A helical tyrosine, met by polar and aliphatic side chains of the starting nanobody, marks the binding site on a bacterial Activator of Hsp90 ATPase homologue 1/2-like C-terminal domain-containing protein. None of these binders has been made or assayed; structures and binding effects alike are computed.

Target sequence: MKVEISLVGKEIIGVKTFDAPRELVWEAWTDPKQVAIWWGPNGFTNTIHEMDVKPGGIWRFMMHGPDGTDYPNHIQYIEVVKPEKLVYDHGDDANPKQFHVIVLFEEEGSKTKLTMRTIFPSEEEAKEISKYAVDGLGQTLGRLREFLEKK

Starting nanobody (VHH): EVQLVESGGGLVQPGGSLRLSCAASRFTLLNYYLYWVRQAPGKGLEWVSEILRNYPGTKYPDSVKGRFTISRDNAKNTLYLQMNSLRPEDTAVYYCAAAEKIRPESGRGGGFDYRGQGTLVTVSS

Backbone model:
């Protein structure tokens, strides 16, 4: 059940199947108490400043790296179709629309197939970021799996 | 107005270490992709390190990988380059540089939005 990560044009696409029903995976992504636990590569923690999961709503948070580096994050939700689809712009306070994200939650029996499409402004940017993204996205979705196994 | 100021260069023997610093004024380093580049006597600019602005990611060419480490302290608005196991071919003027957009590997020798004045590192017996 490994994360499949691919580069297609301007998109970095991650696919992972979780051994949990769609409603639980959705809750893990949309409840601030839950998402704060698993979000980010290994060793990261989170402080959530606000999280309003609705079209036009804002999720503003700080990711705290294991080396003490802070990474401010700004997400603006565009579509919220519970429990199957999130669409949002992701960036930081200075550049709030750095990339566009589509997250799909599909039922596969009692499991959930999650597809995360991260869409960059250009193929060049997607290509350069992809050189870093494989391990970080894999770690992040691995932390979600671990979180879901403990529920 | 906007300034990047490098420091920490000097004369060091082969096998030695140096730590370079780059202090930024009038802009926030966190908002930029950050680089160390160097220029050896009579040579063009060579990229030696990259750190991502909004994600934990660093990258090095093979010539310095394992010996050099880029890092930053966002609270001090300062970028660092730790250089270990220095060799005579590392002799160069070292510059810190910043870009709003990630630089493709082929373009990391120039075209930055900001670059400092440089600090000289001489590795010699």
């Amino acid at each position: 059940m490994k994360v499949e990560i691919s580069l297609v044009g301007k998109e970095i696409i991650g696919v992972k199947t979780f051994d949990a029903p769609r409603e639980l995976v959705w809750e893990a992504w949309t409840d601030p108490k839950q998402v704060a636990i698993w979000w980010g590569p290994n060793g990261f923690t989170n402080t959530i400043h606000e999280m309003d999961v609705k079209p036009g709503g804002i999720w503003r948070f700080m990711m705290h790296g294991p080396d003490g580096t802070d990474y401010p994050n700004h997400i603006q939700y565009i579509e919220v179709v519970k429990p199957e689809k999130l669409v949002y712009d992701h960036g930081d306070d200075a550049n709030p629309k750095q990339f566009h994200v589509i997250v799909l939650f599909e039922e596969e029996g009692s499991k959930t197939k999650l597809t995360m499409r991260t869409i960059f402004p250009s193929e060049e940017e997607a290509k350069e970021i992809s050189k870093y993204a494989v391990d970080g996205l894999g770690q992040t979705l691995g932390r979600l799996r671990e979180f879901l196994e403990k529920k | 107005e906007v300034q990047l100021v490098e420091s920490g260069g000097g004369l060091v023997q082969p096998g030695g270490s140096l730590r370079l610093s780059c202090a930024a004024s009038r802009f926030t380093l966190l908002n930029y992709y950050l680089y160390w580049v160097r220029q050896a006597p009579g040579k063009g600019l060579e990229w030696v390190s990259e750190i991502l602005r909004n994600y934990p990611g660093t990258k090095y060419p093979d010539s310095v990988k394992g010996r050099f480490t880029i890092s930053r302290d966002n609270a001090k608005n300062t970028l660092y380059l730790q250089m270990n196991s220095l060799r005579p071919e590392d002799t160069a003027v070292y510059y810190c540089a910043a870009a709003e957009k990630i630089r493709p590997e082929s373009g990391r020798g120039g075209g930055f939005d900001y670059r400092g004045q440089g600090t000289l590192v001489t590795v010699s017996s």

Numbering runs sequentially along each chain and follows no antibody scheme. The tyrosine, target Tyr132, contacts Glu50, Leu52 and Lys59 of the binder's CDR2 loop. CDR1 reaches target Pro72, while CDR3 lies along the acidic helix bearing target Glu124, Glu125 and Glu128. Each trial makes one swap in the parent, the best binder design so far.

In trial 1, the interface after p.Tyr33Ala is plausibly less stable, and the parent stays. In CDR1, Tyr33 only grazes target Glu125 and Ile129, yet the alanine variant cannot be placed reliably on the target. Such light contacts do not readily explain the loss.

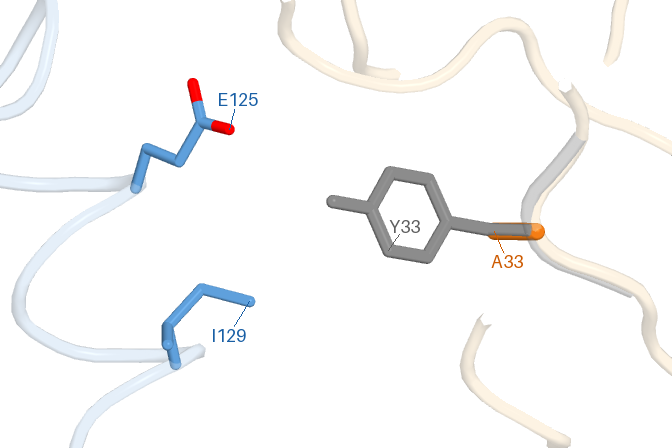
The p.Tyr33Ala variant laid onto the parent's pose, with the old side chain gray, the new one orange and target Glu125 and Ile129 blue. Throughout, dashed lines are the polar contacts of just the one model drawn; the text counts only contacts that most of the models share.

The p.Leu52Met variant of trial 2 should bind more tightly than the parent, and it is carried forward. Both side chains rest against target Tyr132, but flexible, unbranched methionine may let CDR2 settle differently. Binder Arg53 gains a salt bridge to target Asp92, and binder Asn54 gains a backbone hydrogen bond to target Asn73 and contact with Gly91. The salt bridge from binder Arg108 to target Glu128 is lost.

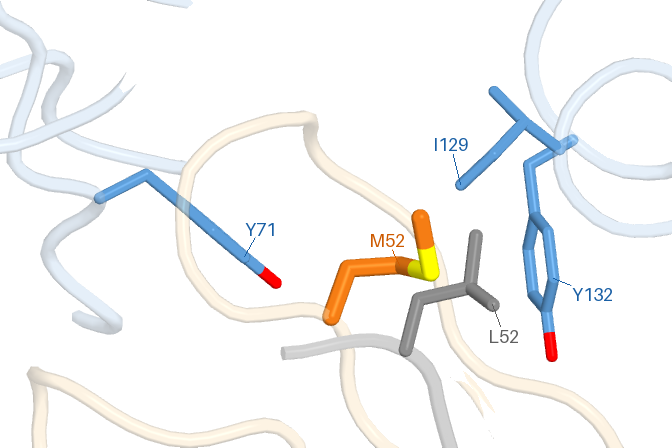
The p.Leu52Met swap beside target Tyr71, Ile129 and Tyr132.

Trial 3 tries p.Arg53Tyr; predicted binding drops sharply, and the swap is discarded. In CDR2, Arg53 pairs with target Asp92 and leans on Gln98. The variant's position is uncertain, but a neutral ring cannot replace the salt bridge, which probably contributes to the drop.

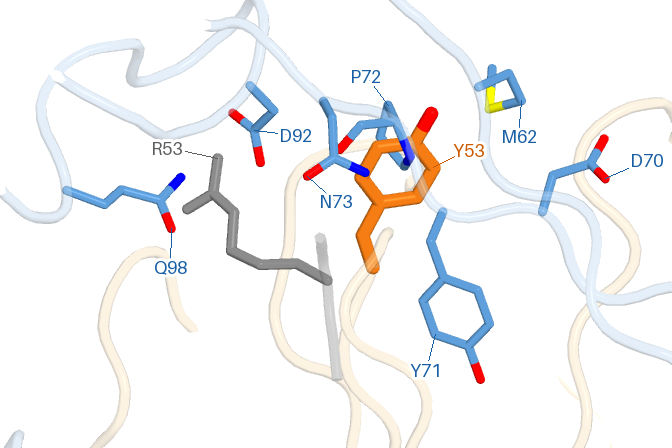
The p.Arg53Tyr variant laid onto the parent's pose, near target Asn73, Asp92 and Gln98.

In trial 4, the interface after p.Lys59Phe is plausibly as stable as before, so the parent is retained. Either CDR2 side chain lies against target Tyr132, suggesting that this contact depends more on nonpolar surface than on charge. Binder Tyr33 loses its contact with target Ile129, without an evident net cost.

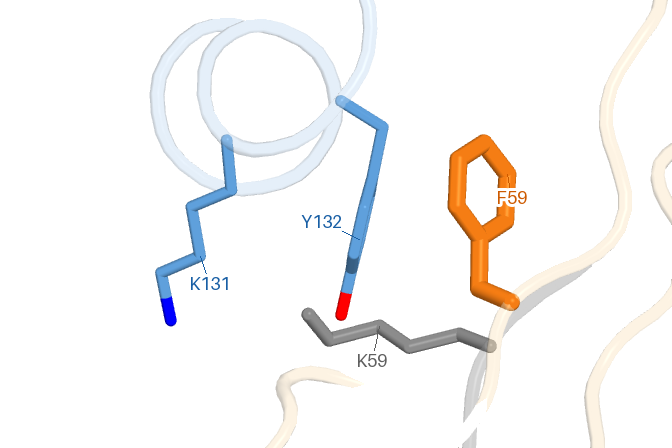
The p.Lys59Phe swap beside target Lys131 and Tyr132.

The p.Pro56Ile variant of trial 5 should bind far less tightly than the parent and is set aside. Pro56 of CDR2 nestles among target Pro41, Phe44, Met63 and Tyr71, whereas the variant has no dependable bound arrangement. Isoleucine is also hydrophobic, so proline's compact ring or its restraint of the backbone probably matters.

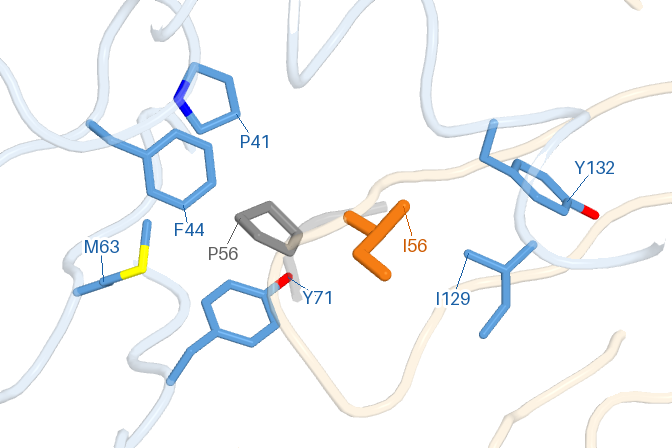
The p.Pro56Ile swap among target Pro41, Phe44, Met63 and Tyr71.

Trial 6 tries p.Tyr33Ile; modelled binding falls steeply, and tyrosine stays. In this parent, the CDR1 ring contacts target Ile129, while the isoleucine variant's placement is unresolved. With alanine also disfavored, the position seems to need something tyrosine supplies, perhaps a flat ring that supports the neighboring loops.

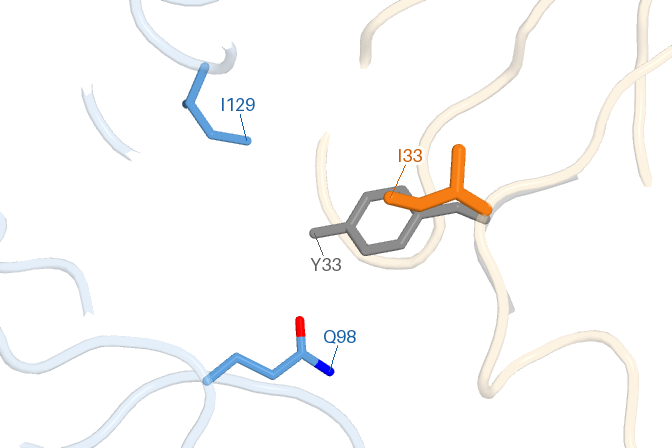
The p.Tyr33Ile swap near target Gln98 and Ile129.

In trial 7, the interface after p.Tyr55Gln is plausibly much less stable, leaving the parent unchanged. Tyr55 of CDR2 sits against target Tyr132 and Ala133 and hydrogen-bonds to the backbone of Ala133 and Leu137. The variant's contacts cannot be assigned reliably. Glutamine can form hydrogen bonds, but likely lacks the reach and aromatic surface needed here.

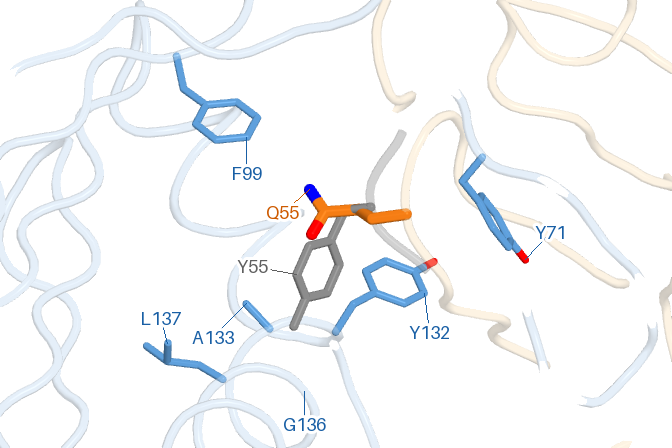
The p.Tyr55Gln swap with target Phe99, Tyr132, Ala133 and Leu137.

The p.Asn54His variant of trial 8 should bind about as well as the parent and is not adopted. At this CDR2 position, histidine keeps the backbone hydrogen bond to target Asn73, the hydrogen bond to Gln98 and the contact with Gly91. It gives up hydrogen bonds to target Asp92 and the Gly91 backbone, but adds packing against Asn73, Gln98 and Phe99. These changes may roughly cancel.

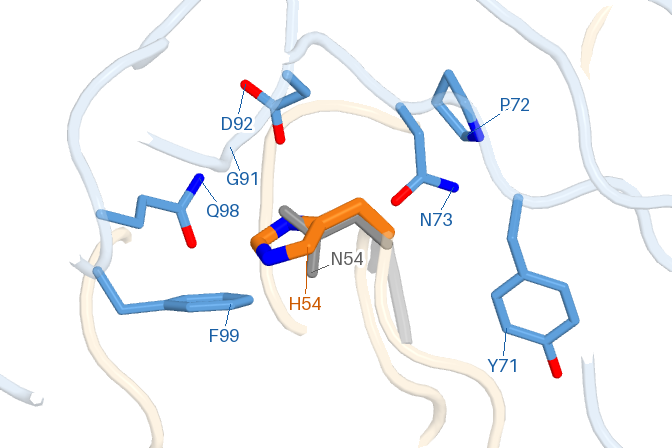
The p.Asn54His swap with target Asn73, Gly91, Asp92, Gln98 and Phe99.

Trial 9 tries p.Pro104Glu; computed binding drops heavily, and proline is kept. Pro104 of CDR3 touches target Glu128, but no clear binding geometry emerges for the variant. A carboxylate may be repelled by the acidic helix, and removing proline may also loosen the loop.

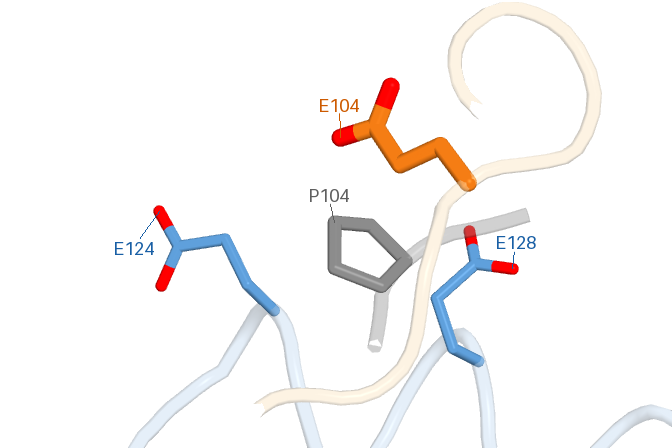
The p.Pro104Glu swap beside target Glu124 and Glu128.

In trial 10, the interface after p.Asn54Ile is plausibly about as stable as before, and the parent stands. Asparagine's hydrogen bonds give way to packing against target His90, Gly91, Gln98 and Phe99. This suggests that nonpolar contact can substitute for the polar network at this position.

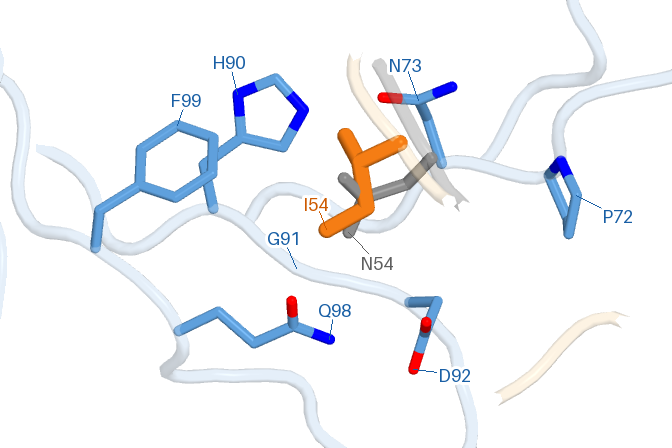
The p.Asn54Ile swap with target His90, Gly91, Gln98 and Phe99.

The p.Tyr55Ala variant of trial 11 should bind much more weakly than the parent and is dropped. Alanine removes both the ring that meets target Tyr132 and Ala133 and the hydroxyl available to the target backbone, and the variant's bound orientation is doubtful. Together with the glutamine result, this points to a need for the full tyrosine side chain.

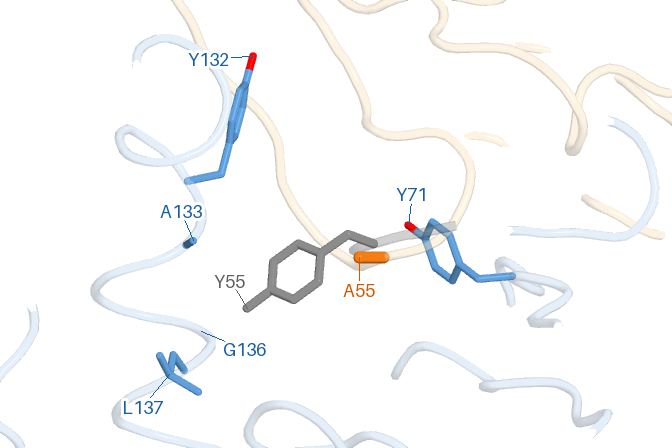
The p.Tyr55Ala swap with target Tyr132, Ala133, Gly136 and Leu137.

Trial 12 tries p.Ile102Pro; predicted binding falls sharply, and isoleucine remains. Ile102 of CDR3 lies against target Glu128, while the variant yields no trustworthy placement. Proline offers less reach, lacks a backbone amide hydrogen and may bend the loop away from the helix.

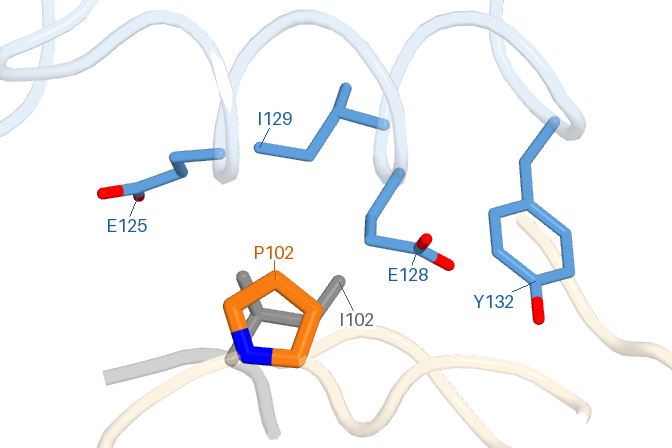
The p.Ile102Pro swap beside target Glu125, Glu128, Ile129 and Tyr132.

In trial 13, the interface after p.Leu30Ser is plausibly more stable, and this variant becomes the parent. Serine preserves the CDR1 contact with target Pro72, and binder Lys59 gains a contact with target Lys131. Leucine's bulk appears unnecessary, and a small polar residue may suit the spot better, although the local contact alone does not explain the gain.

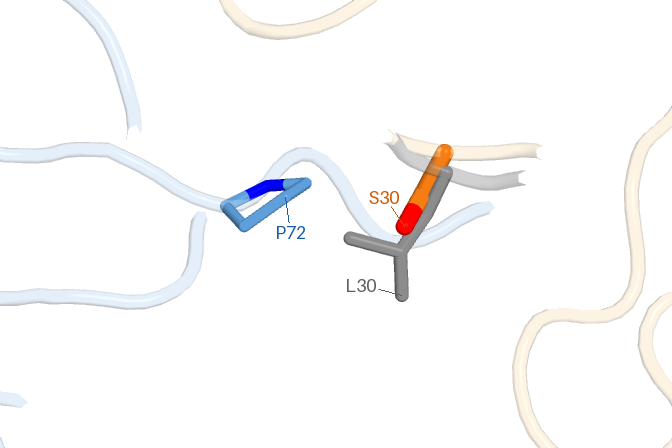
The p.Leu30Ser swap beside target Pro72.

The p.Ile51Arg variant of trial 14 should bind far less tightly than the parent and is not kept. Ile51 of CDR2 makes nonpolar contact with target Tyr71, whereas the variant cannot be positioned with any certainty. A long, charged side chain probably fits poorly against the ring or disturbs the base of the loop.

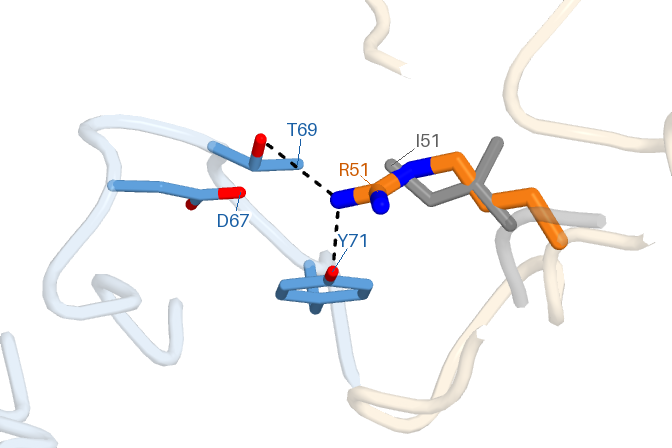
The p.Ile51Arg swap near target Asp67, Thr69 and Tyr71.

Trial 15 tries p.Asn54Ala; modelled binding rises greatly, and the swap is kept. Alanine retains the backbone hydrogen bond to target Asn73 and the contact with Gly91 but loses the hydrogen bonds to Asp92 and Gln98. Binder Ile51 now also reaches target Thr69. Since the larger histidine and isoleucine are neutral, albeit in an earlier parent, small size may help the loop seat closely without the cost of burying an amide.

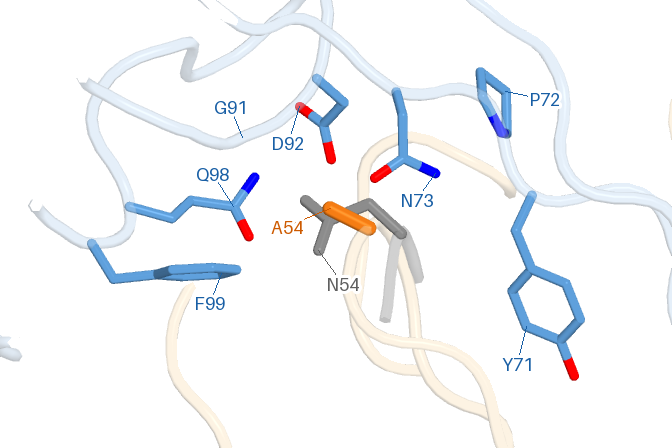
The p.Asn54Ala swap with target Asn73, Gly91, Asp92 and Gln98.

The best design overall combines p.Leu30Ser, p.Leu52Met and p.Asn54Ala. It has a confidently modelled interface and is predicted to bind far better than the starting nanobody.

Final sequence: EVQLVESGGGLVQPGGSLRLSCAASRFTLSNYYLYWVRQAPGKGLEWVSEIMRAYPGTKYPDSVKGRFTISRDNAKNTLYLQMNSLRPEDTAVYYCAAAEKIRPESGRGGGFDYRGQGTLVTVSS

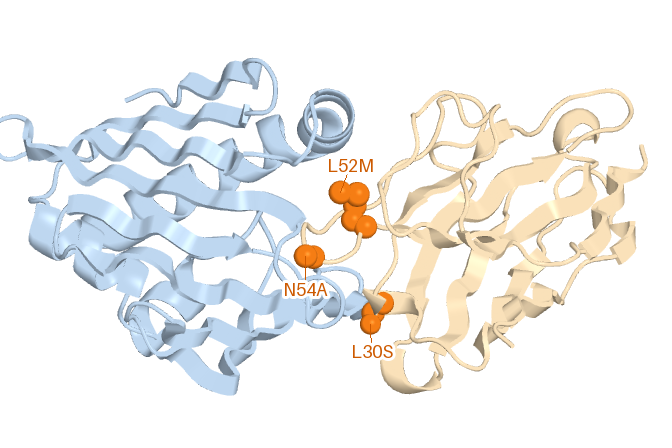
The final complex, with the target pale blue, the binder pale orange and side chains that differ from the start as orange spheres.

The predictions favor an interface centered on the binder's CDR2. They call for aliphatic Ile51 against target Thr69 and Tyr71, flexible Met52 and aromatic Tyr55 around target Tyr132, positive Arg53 opposite target Asp92, and compact Pro56 in the hydrophobic patch around target Phe44 and Met63. Binder position 54 tolerates larger residues but does best with alanine, which keeps the backbone bond to target Asn73. Binder position 59 accepts lysine or phenylalanine.

In the flanking loops, the predictions favor small Ser30 beside target Pro72, Tyr33 against target Ile129, and nonpolar Ile102 and Pro104 along the acidic helix. They argue against shrinking the binder's tyrosines at 33 and 55, replacing Pro56 with a branched residue, trading Arg53 for a neutral ring, or introducing arginine at 51, proline at 102 or a negative charge at 104.